The target is pyridoxamine 5'-phosphate oxidase from Actinomycetes, and the binder is a 124-residue nanobody (VHH).

Target sequence: MTEDEAWEFVARAHTGILTTLRADGAPVTLPMWFVVLGRAVYLSTPPRAAKLARVRRDPRAAFLVEAGRAWVDLRAVHVSGRLQVVDDDAARQQVRDLLDTKYAGFRLPPERLPAAVRAAYAERTVLRLDPQGRLLRWDNSRIRLAEPPAAPGPGSHSPTEH

Starting nanobody: EVQLVESGGGVVQPGGSLRLSCAASGFTFSIQAAYWYRQAAGIERELIASIRRDGSSAYVDSVKGRFTISRDNSENTMYLQMNSLRAEDTGLYYCAAAGGRMDNGQLRYPALYWGQGTLVTVSS

Co-folded model of the target and the binder:
Amino acid sequence: MTEDEAWEFVARAHTGILTTLRADGAPVTLPMWFVVLGRAVYLSTPPRAAKLARVRRDPRAAFLVEAGRAWVDLRAVHVSGRLQVVDDDAARQQVRDLLDTKYAGFRLPPERLPAAVRAAYAERTVLRLDPQGRLLRWDNSRIRLAEPPAAPGPGSHSPTEH
Amino acid sequence: EVQLVESGGGVVQPGGSLRLSCAASGFTFSIQAAYWYRQAAGIERELIASIRRDGSSAYVDSVKGRFTISRDNSENTMYLQMNSLRAEDTGLYYCAAAGGRMDNGQLRYPALYWGQGTLVTVSS
Repeated sequence: MTEDEAWEFVARAHTGILTTLRADGAPVTLPMWFVVLGRAVYLSTPPRAAKLARVRRDPRAAFLVEAGRAWVDLRAVHVSGRLQVVDDDAARQQVRDLLDTKYAGFRLPPERLPAAVRAAYAERTVLRLDPQGRLLRWDNSRIRLAEPPAAPGPGSHSPTEH
Repeated sequence: EVQLVESGGGVVQPGGSLRLSCAASGFTFSIQAAYWYRQAAGIERELIASIRRDGSSAYVDSVKGRFTISRDNSENTMYLQMNSLRAEDTGLYYCAAAGGRMDNGQLRYPALYWGQGTLVTVSS
């Protein structure tokens, strides 16, 4: 998997897994909705979420996207980097619009939500994960498998049982 | 094929005005949001303005009050009115639009489509 292929794989994924650090260094892992823009991951979170306090103390983070069920189909990309709050109004609007575009079909209509939930949702903080170092990537579909032994030719018997 | 074509760049004096246009064609879906970016020499391309289909807009602080983004959905065209131009506004100006692959009438994942850019030079 090339770097461009890895970013495309991340961009197409529905859910990613964000890891942030507690003060004692212990990891906290959470599922997140996200978009990719350029070579960065963008997320939103409520302004009082515990993950935001962790990020302000220690911006180191990781983001994992995975797919596949059978061993030959297993794929993943791991992005290590730093989280930053997006403070620019135009950049926040761009990210919110892209998130709304990606996830609109998976949300409830706003009128079905309690007013307090709608208010909390509208005030989400946008975070940017800037990669540091190389992406870690796996794609088992690219592993060259050994060919099975050749079948016996015509006229050969299979072992006996049915 | 999706295409974005900018026009309206040129040379102006400080304090002058220009209007940039961005014509979009070949989209298989409605453009929900469109953007202007600029790139000065030696600097990475930066987002400067955005506009949604409903006309709502946002700007970076360096252009607020001087630049106005607008769109004409009937002509599939976006504009950037630039007033009170400064030397630091010199650069390549790109339009961009959010798009992506549609599947079952729904955008699969967002991607930006880019124009080729139009040059704006502000010099005395």

The site centers on the target's helical stretch from Asp89 to Lys102. It also takes in Val35 and Leu37 on a strand, and Glu8, Ala11 and Arg12 on a helix near the N-terminus. Numbering runs sequentially along each chain, without an antibody scheme. All structures and binding effects here are computed, and none has been tested experimentally.

Each round applies one or more swaps to the best design so far, which I'll call the baseline.

## Round 1: Ser57, Ala98 and Asp103

With Ser57 to Thr, Ala98 to Leu and Asp103 to Glu, the binder is predicted to bind more readily. In CDR3, Ala98 only grazes the target's Leu98 (the shared number is a coincidence), while the new leucine rests against both that residue and target Asp97. Glu103, one carbon longer than aspartate, reaches target Arg12 for a new salt bridge. Thr57 in CDR2 gives up a faint touch on target Gln93.

Elsewhere, binder Tyr35 gains a hydrogen bond to Asp97 and Pro110 settles against target Thr101, while Ser50 loses its hydrogen bond to Gln93. Better packing and charge pairing are both plausible reasons, but no single swap can take the credit. All three carry forward.

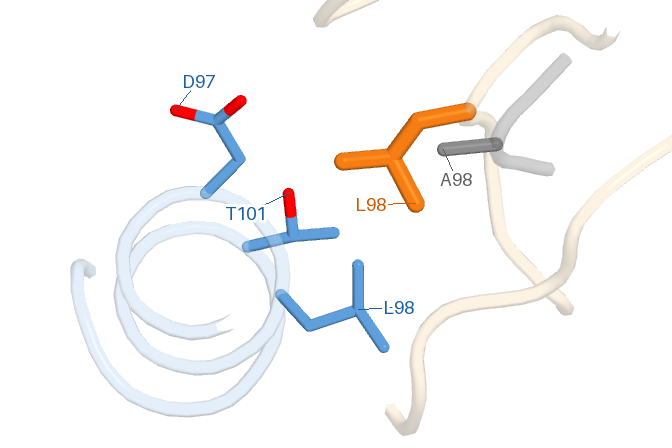
Binder Ala98 to Leu, with the old side chain gray, the new one orange, and target Asp97, Leu98 and Thr101 blue. In every panel, a dashed line is a polar contact in that particular model; some don't hold up in repeat predictions, and the text doesn't count them.

## Round 2: Tyr35, Gly99 and Tyr109

Tyr35 to Glu, Gly99 to Asn and Tyr109 to Gln give what is predicted to be a far poorer binder than the baseline. Beforehand, Tyr35 lies against target Gln94 and hydrogen bonds to Asp97, Gly99 skims Thr101, and Tyr109 hydrogen bonds to Glu8 and Arg12. The variant has no reliable bound arrangement. Losing two rings and putting an acid near Asp97 could each hurt. The baseline stays.

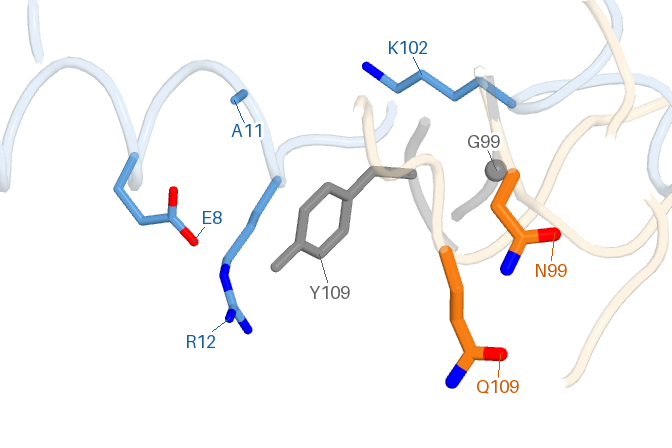
Tyr109 to Gln and Gly99 to Asn, overlaid on the earlier pose, with target Glu8, Ala11, Arg12 and Lys102.

## Round 3: Leu98

Relative to the baseline, binder Leu98 to Ser greatly weakens the modeled association. The leucine's packing against target Asp97 and Leu98 gives way to an uncertain placement of the whole nanobody. A small polar group probably cannot cover that patch as a branched hydrocarbon does, so leucine stays.

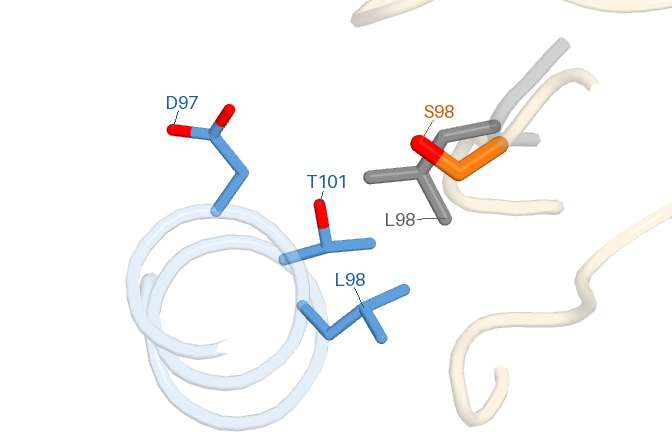
Binder Leu98 to Ser beside target Asp97, Leu98 and Thr101.

## Round 4: Ala34

Here's what Ala34 to Met does: it raises predicted affinity. Neither side chain at this CDR1 position makes steady contact with the target, so the effect looks indirect, perhaps through packing inside the nanobody. Binder Tyr109 gains packing with target Glu8, and Leu112 with Leu37. Against that, binder Lys64 loses its salt bridge to Asp89, and Arg108 comes near the similarly charged target Arg12. Met34 joins the baseline.

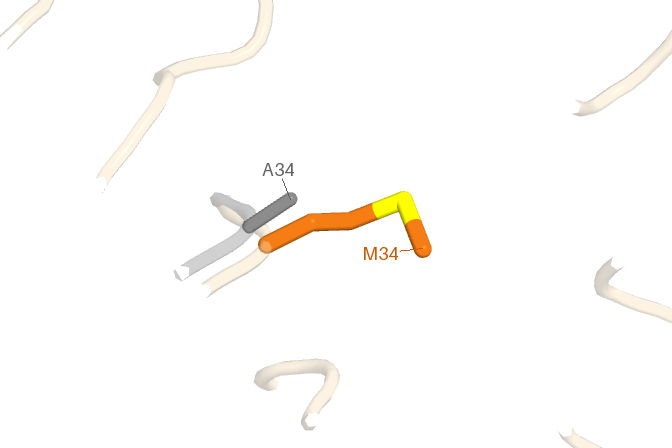
Ala34 to Met, with no target residue near enough to draw.

## Round 5: Tyr35

In the calculations, Tyr35 to Leu weakens binding severely. In this baseline the CDR1 ring lies against target Gln94, and with leucine no convincing complex emerges. Hydrophobicity alone seems insufficient: leucine lacks both the flat face and the hydroxyl that can reach target Asp97. Tyr35 is retained.

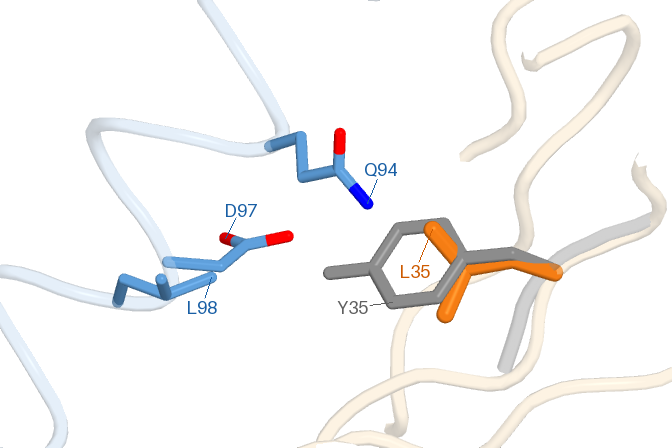
Tyr35 to Leu, overlaid on the earlier pose, with target Gln94, Asp97 and Leu98.

## Round 6: Thr57

Following Thr57 to Tyr, the binder is expected to hold about as tightly as the baseline. Threonine makes no lasting contact, and even tyrosine only brushes target Gln93. Binder Ser50 regains its hydrogen bond to Gln93, and Leu47 and Ala58 pick up target Ala91 and Asp89, respectively. Extra contacts need not add up to a gain, and Thr57 stays.

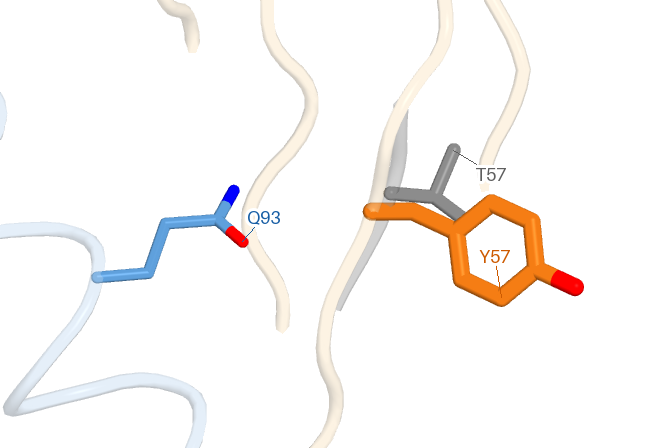
Thr57 to Tyr beside target Gln93.

## Round 7: Pro110

With Pro110 to Tyr, the binder is predicted to bind far less readily. This CDR3 proline nestles among target Leu98, Thr101 and Lys102, whereas the variant cannot be placed with confidence. Tyrosine may be too bulky, and the loop also loses proline's backbone restraint. The swap is dropped.

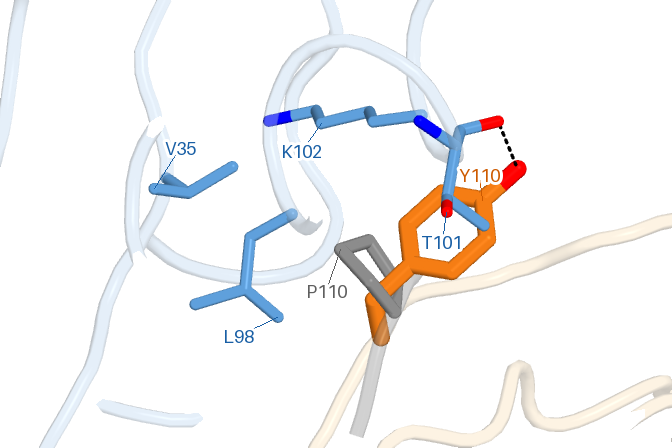
Pro110 to Tyr with target Val35, Leu98, Thr101 and Lys102.

## Round 8: Ala33, Tyr109 and Pro110

Ala33 to Asn, Tyr109 to Trp and Pro110 to Tyr make a much poorer binder in the prediction. In the baseline, Ala33 grazes target Asp97, Tyr109 covers Glu8, Ala11 and Arg12, and Pro110 sits on the central helix. The variant yields no dependable contacts to compare. Since Pro110 to Tyr is very damaging alone, this says little about the other two swaps. None is kept.

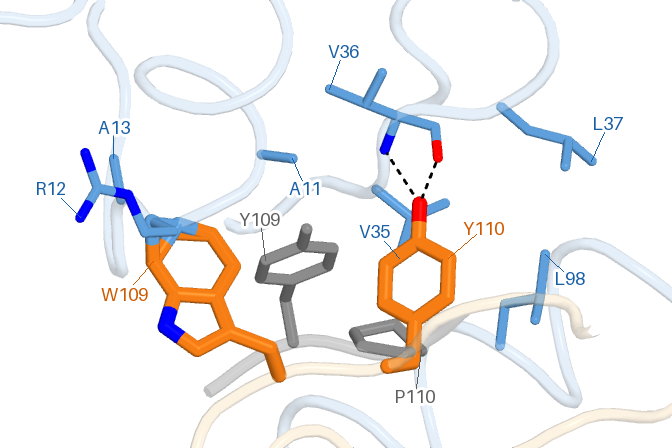
Pro110 to Tyr and Tyr109 to Trp, with target residues including Ala11, Arg12, Val35, Leu37 and Leu98.

## Round 9: Arg52, Tyr59 and Leu98

Relative to the baseline, Arg52 to Tyr, Tyr59 to Val and binder Leu98 to Met sharply weaken the predicted association, leaving the binding geometry unresolved. Arg52 in CDR2 runs along target Gln93 and forms a salt bridge with Asp97, which neutral tyrosine cannot replace. Tyr59 hardly reaches target Ala90, while methionine reshapes the side chain facing target Asp97 and Leu98. The lost charge is a reasonable suspect, but it isn't isolated. The baseline stands.

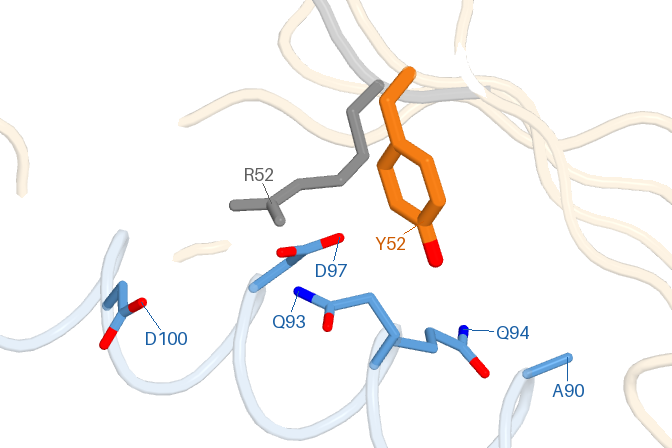
Arg52 to Tyr with target Ala90, Gln93, Gln94, Asp97 and Asp100.

## Round 10: Gly99

Here's what Gly99 to Ala does: it lowers predicted affinity drastically. The glycine only skims target Thr101, yet an added methyl leaves no trustworthy bound model. The contacts don't explain this; CDR3 may need a backbone conformation or a tight space that only glycine suits. Gly99 stays.

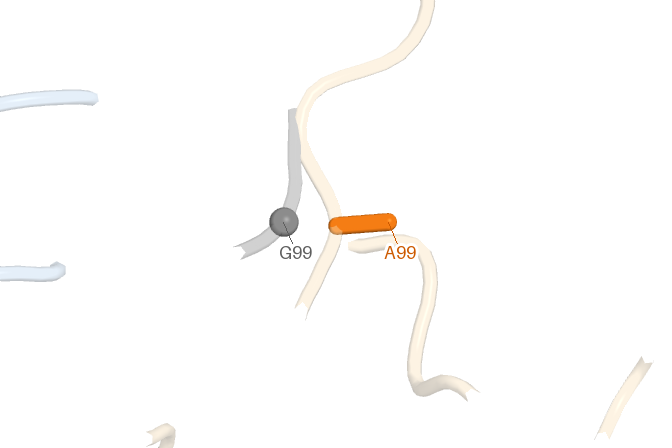
Gly99 to Ala, with no target residue within drawing range.

## Round 11: Ser30

Ser30 to Pro is computed to strengthen binding. Neither residue holds a contact with the target. Binder Glu103 even loses its salt bridge to target Arg12, Arg101 moves near that same positive charge, and Tyr109 loses packing with Glu8 and Ala11. None of that accounts for a gain, though proline might steady CDR1 in a useful shape. Pro30 carries forward.

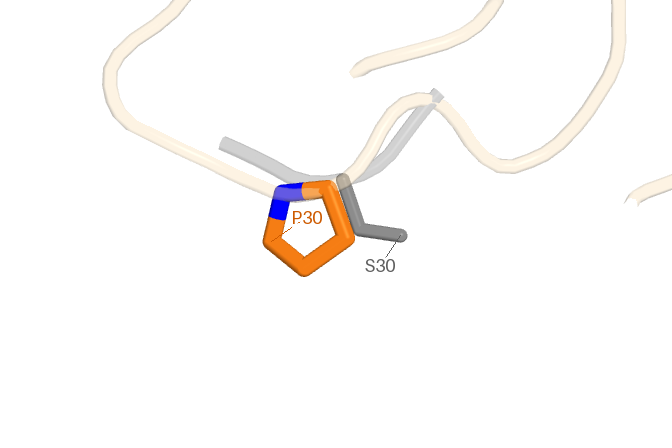
Ser30 to Pro, with no target residue close enough to show.

## Round 12: Leu107

Following Leu107 to Pro, the binder is predicted to bind about as tightly as the baseline. Leucine's packing against target Thr101 is replaced by a glancing touch on target Phe106, and binder Glu103 recovers its bridge to Arg12. These changes may offset each other. Leu107 remains.

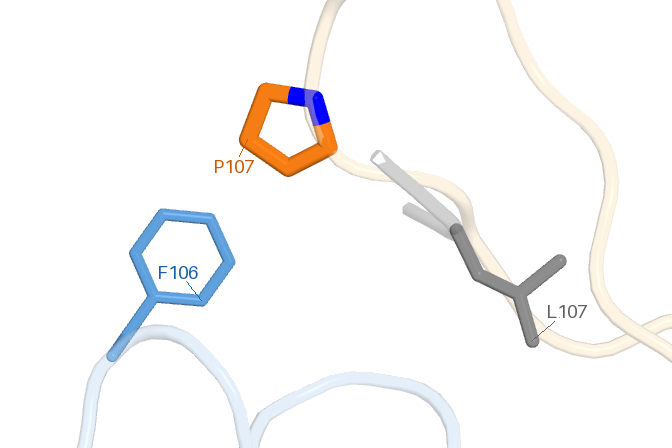
Leu107 to Pro, with the old binder overlaid on the new pose, beside target Phe106.

## Round 13: Tyr35, Arg52 and Arg101

With Tyr35 to Thr, Arg52 to Tyr and Arg101 to Tyr, the binder is expected to bind much less readily, and its position on the target becomes uncertain. Replacing Arg101 should remove a repulsion with target Arg12. However, the other swaps take away two polar partners of target Asp97, along with their packing on Gln94 and Gln93, which probably outweighs any relief. All three are discarded.

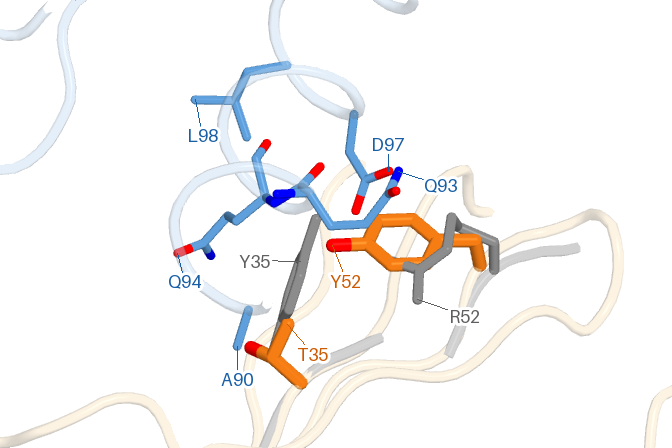
Arg52 to Tyr and Tyr35 to Thr, overlaid on the earlier pose, with target Ala90, Gln93, Gln94, Asp97 and Leu98.

## Round 14: Tyr109

Tyr109 to Gly gives a poorer predicted binder than the baseline. The ring rests on target Arg12, and glycine offers no steady contact in its place. Binder Leu107 also comes off Thr101. Glu103 regains its bridge to Arg12, apparently too little to make up for the lost packing, so Tyr109 stays.

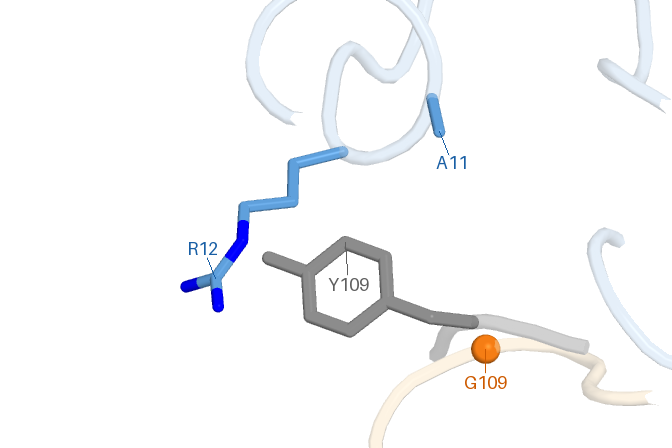
Tyr109 to Gly beside target Ala11 and Arg12.

## Round 15: Pro110

Relative to the baseline, Pro110 to Met greatly weakens the computed association. Proline fits against target Leu98, Thr101 and Lys102, while the methionine variant finds no well-defined placement. With a flexible hydrophobic chain failing as tyrosine does, proline's compact shape or backbone restraint is probably what matters. Pro110 stays.

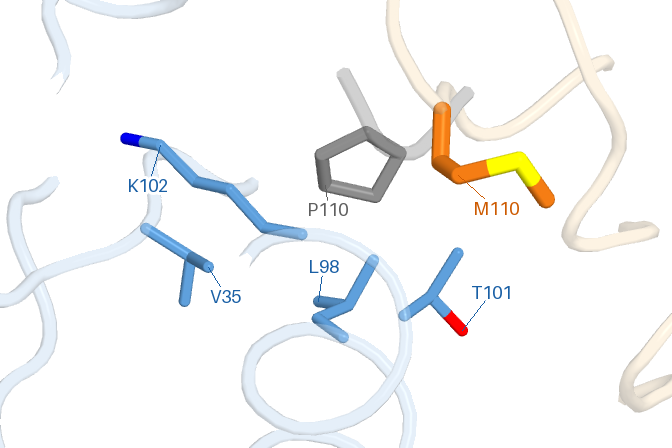
Pro110 to Met with target Val35, Leu98, Thr101 and Lys102.

## Round 16: Leu112

Here's what Leu112 to Tyr does: it cuts predicted affinity steeply. In this baseline the leucine only lightly touches target Leu37 and Gln94, but tyrosine gives no credible complex. A light contact may still leave too little room for a rigid ring with a polar tip. Leucine is kept.

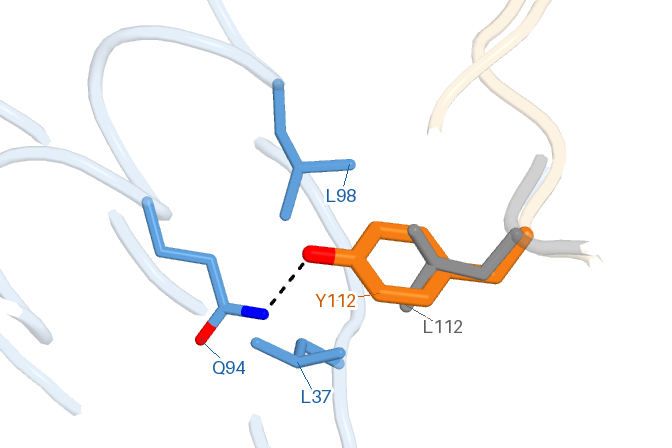
Leu112 to Tyr with target Leu37, Gln94 and Leu98.

## Round 17: Gln32

Gln32 to Tyr is predicted to weaken binding by a wide margin. This CDR1 position goes from brushing target Thr101 to lying against it, and binder Leu112 gains packing with Leu37. Those contacts look favorable and don't explain the loss. Gln32 stays.

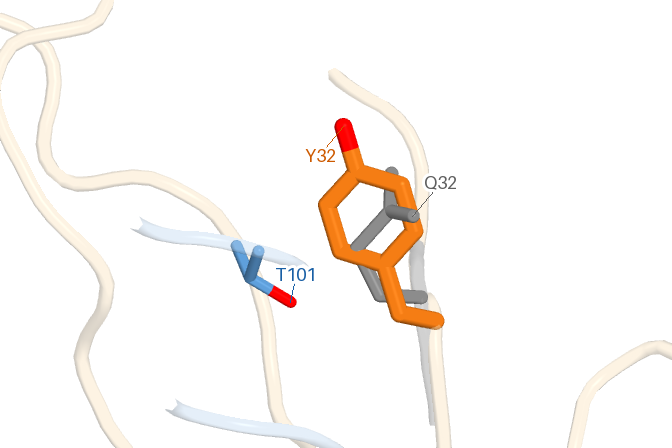
Gln32 to Tyr beside target Thr101.

## Round 18: Arg108

Following Arg108 to Val, the binder is expected to bind more tightly. The CDR3 arginine leans on target Phe106, whereas valine sits against target Arg12. Binder Glu103 restores its salt bridge to Arg12, and Tyr109 again covers Glu8 and Ala11. Removing a positive charge plausibly lets the loop settle around the target's arginine. Val108 is kept.

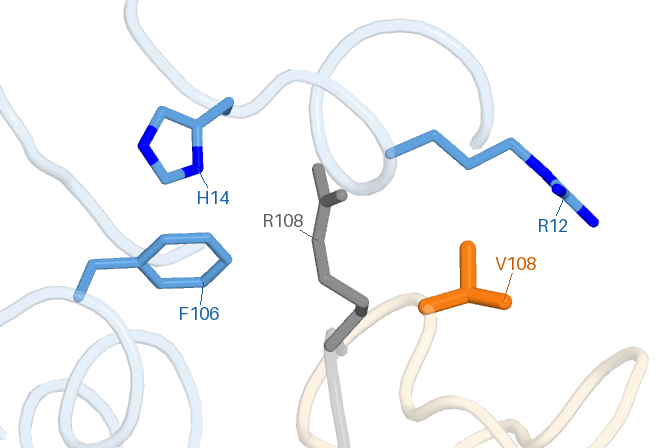
Arg108 to Val with target Arg12, His14 and Phe106.

## The resulting design

The best design overall carries Ser30 to Pro, Ala34 to Met, Ser57 to Thr, Ala98 to Leu, Asp103 to Glu and Arg108 to Val. It is predicted to bind far better than the starting nanobody, with a confidently modeled interface.

Final sequence: EVQLVESGGGVVQPGGSLRLSCAASGFTFPIQAMYWYRQAAGIERELIASIRRDGSTAYVDSVKGRFTISRDNSENTMYLQMNSLRAEDTGLYYCAALGGRMENGQLVYPALYWGQGTLVTVSS

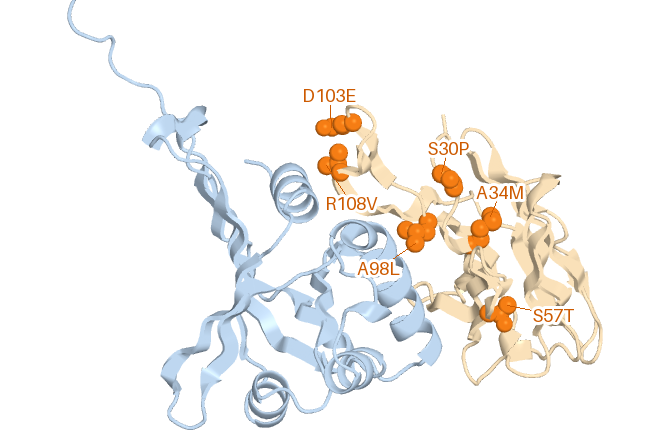
The whole final complex, with the target pale blue, the binder pale orange and the side chains that differ from the start as orange spheres.

On the target's central helix, the predictions favor polar partners for Asp97 surrounded by close packing. Binder Tyr35 supplies a ring against Gln94 and a hydrogen bond to Asp97, and Arg52 adds a salt bridge, though it is never swapped alone. Binder position 98 favors a branched hydrophobe, leucine, and position 110 favors proline against target Leu98, Thr101 and Lys102. Framework Tyr37 and Leu47 also contact this helix but are untested.

Around target Glu8 and Arg12, the models favor an aromatic ring at binder 109 and a small neutral side chain at 108. In the final model, binder Glu103 pairs with Arg12, and Arg101 pairs with Glu8 despite remaining near Arg12. Met34 and Pro30 appear to help without direct contact.

The predictions argue against stripping the rings from binder 35 or 109, making 98 small and polar, replacing Gly99 or Pro110, or putting tyrosine at 32 or 112.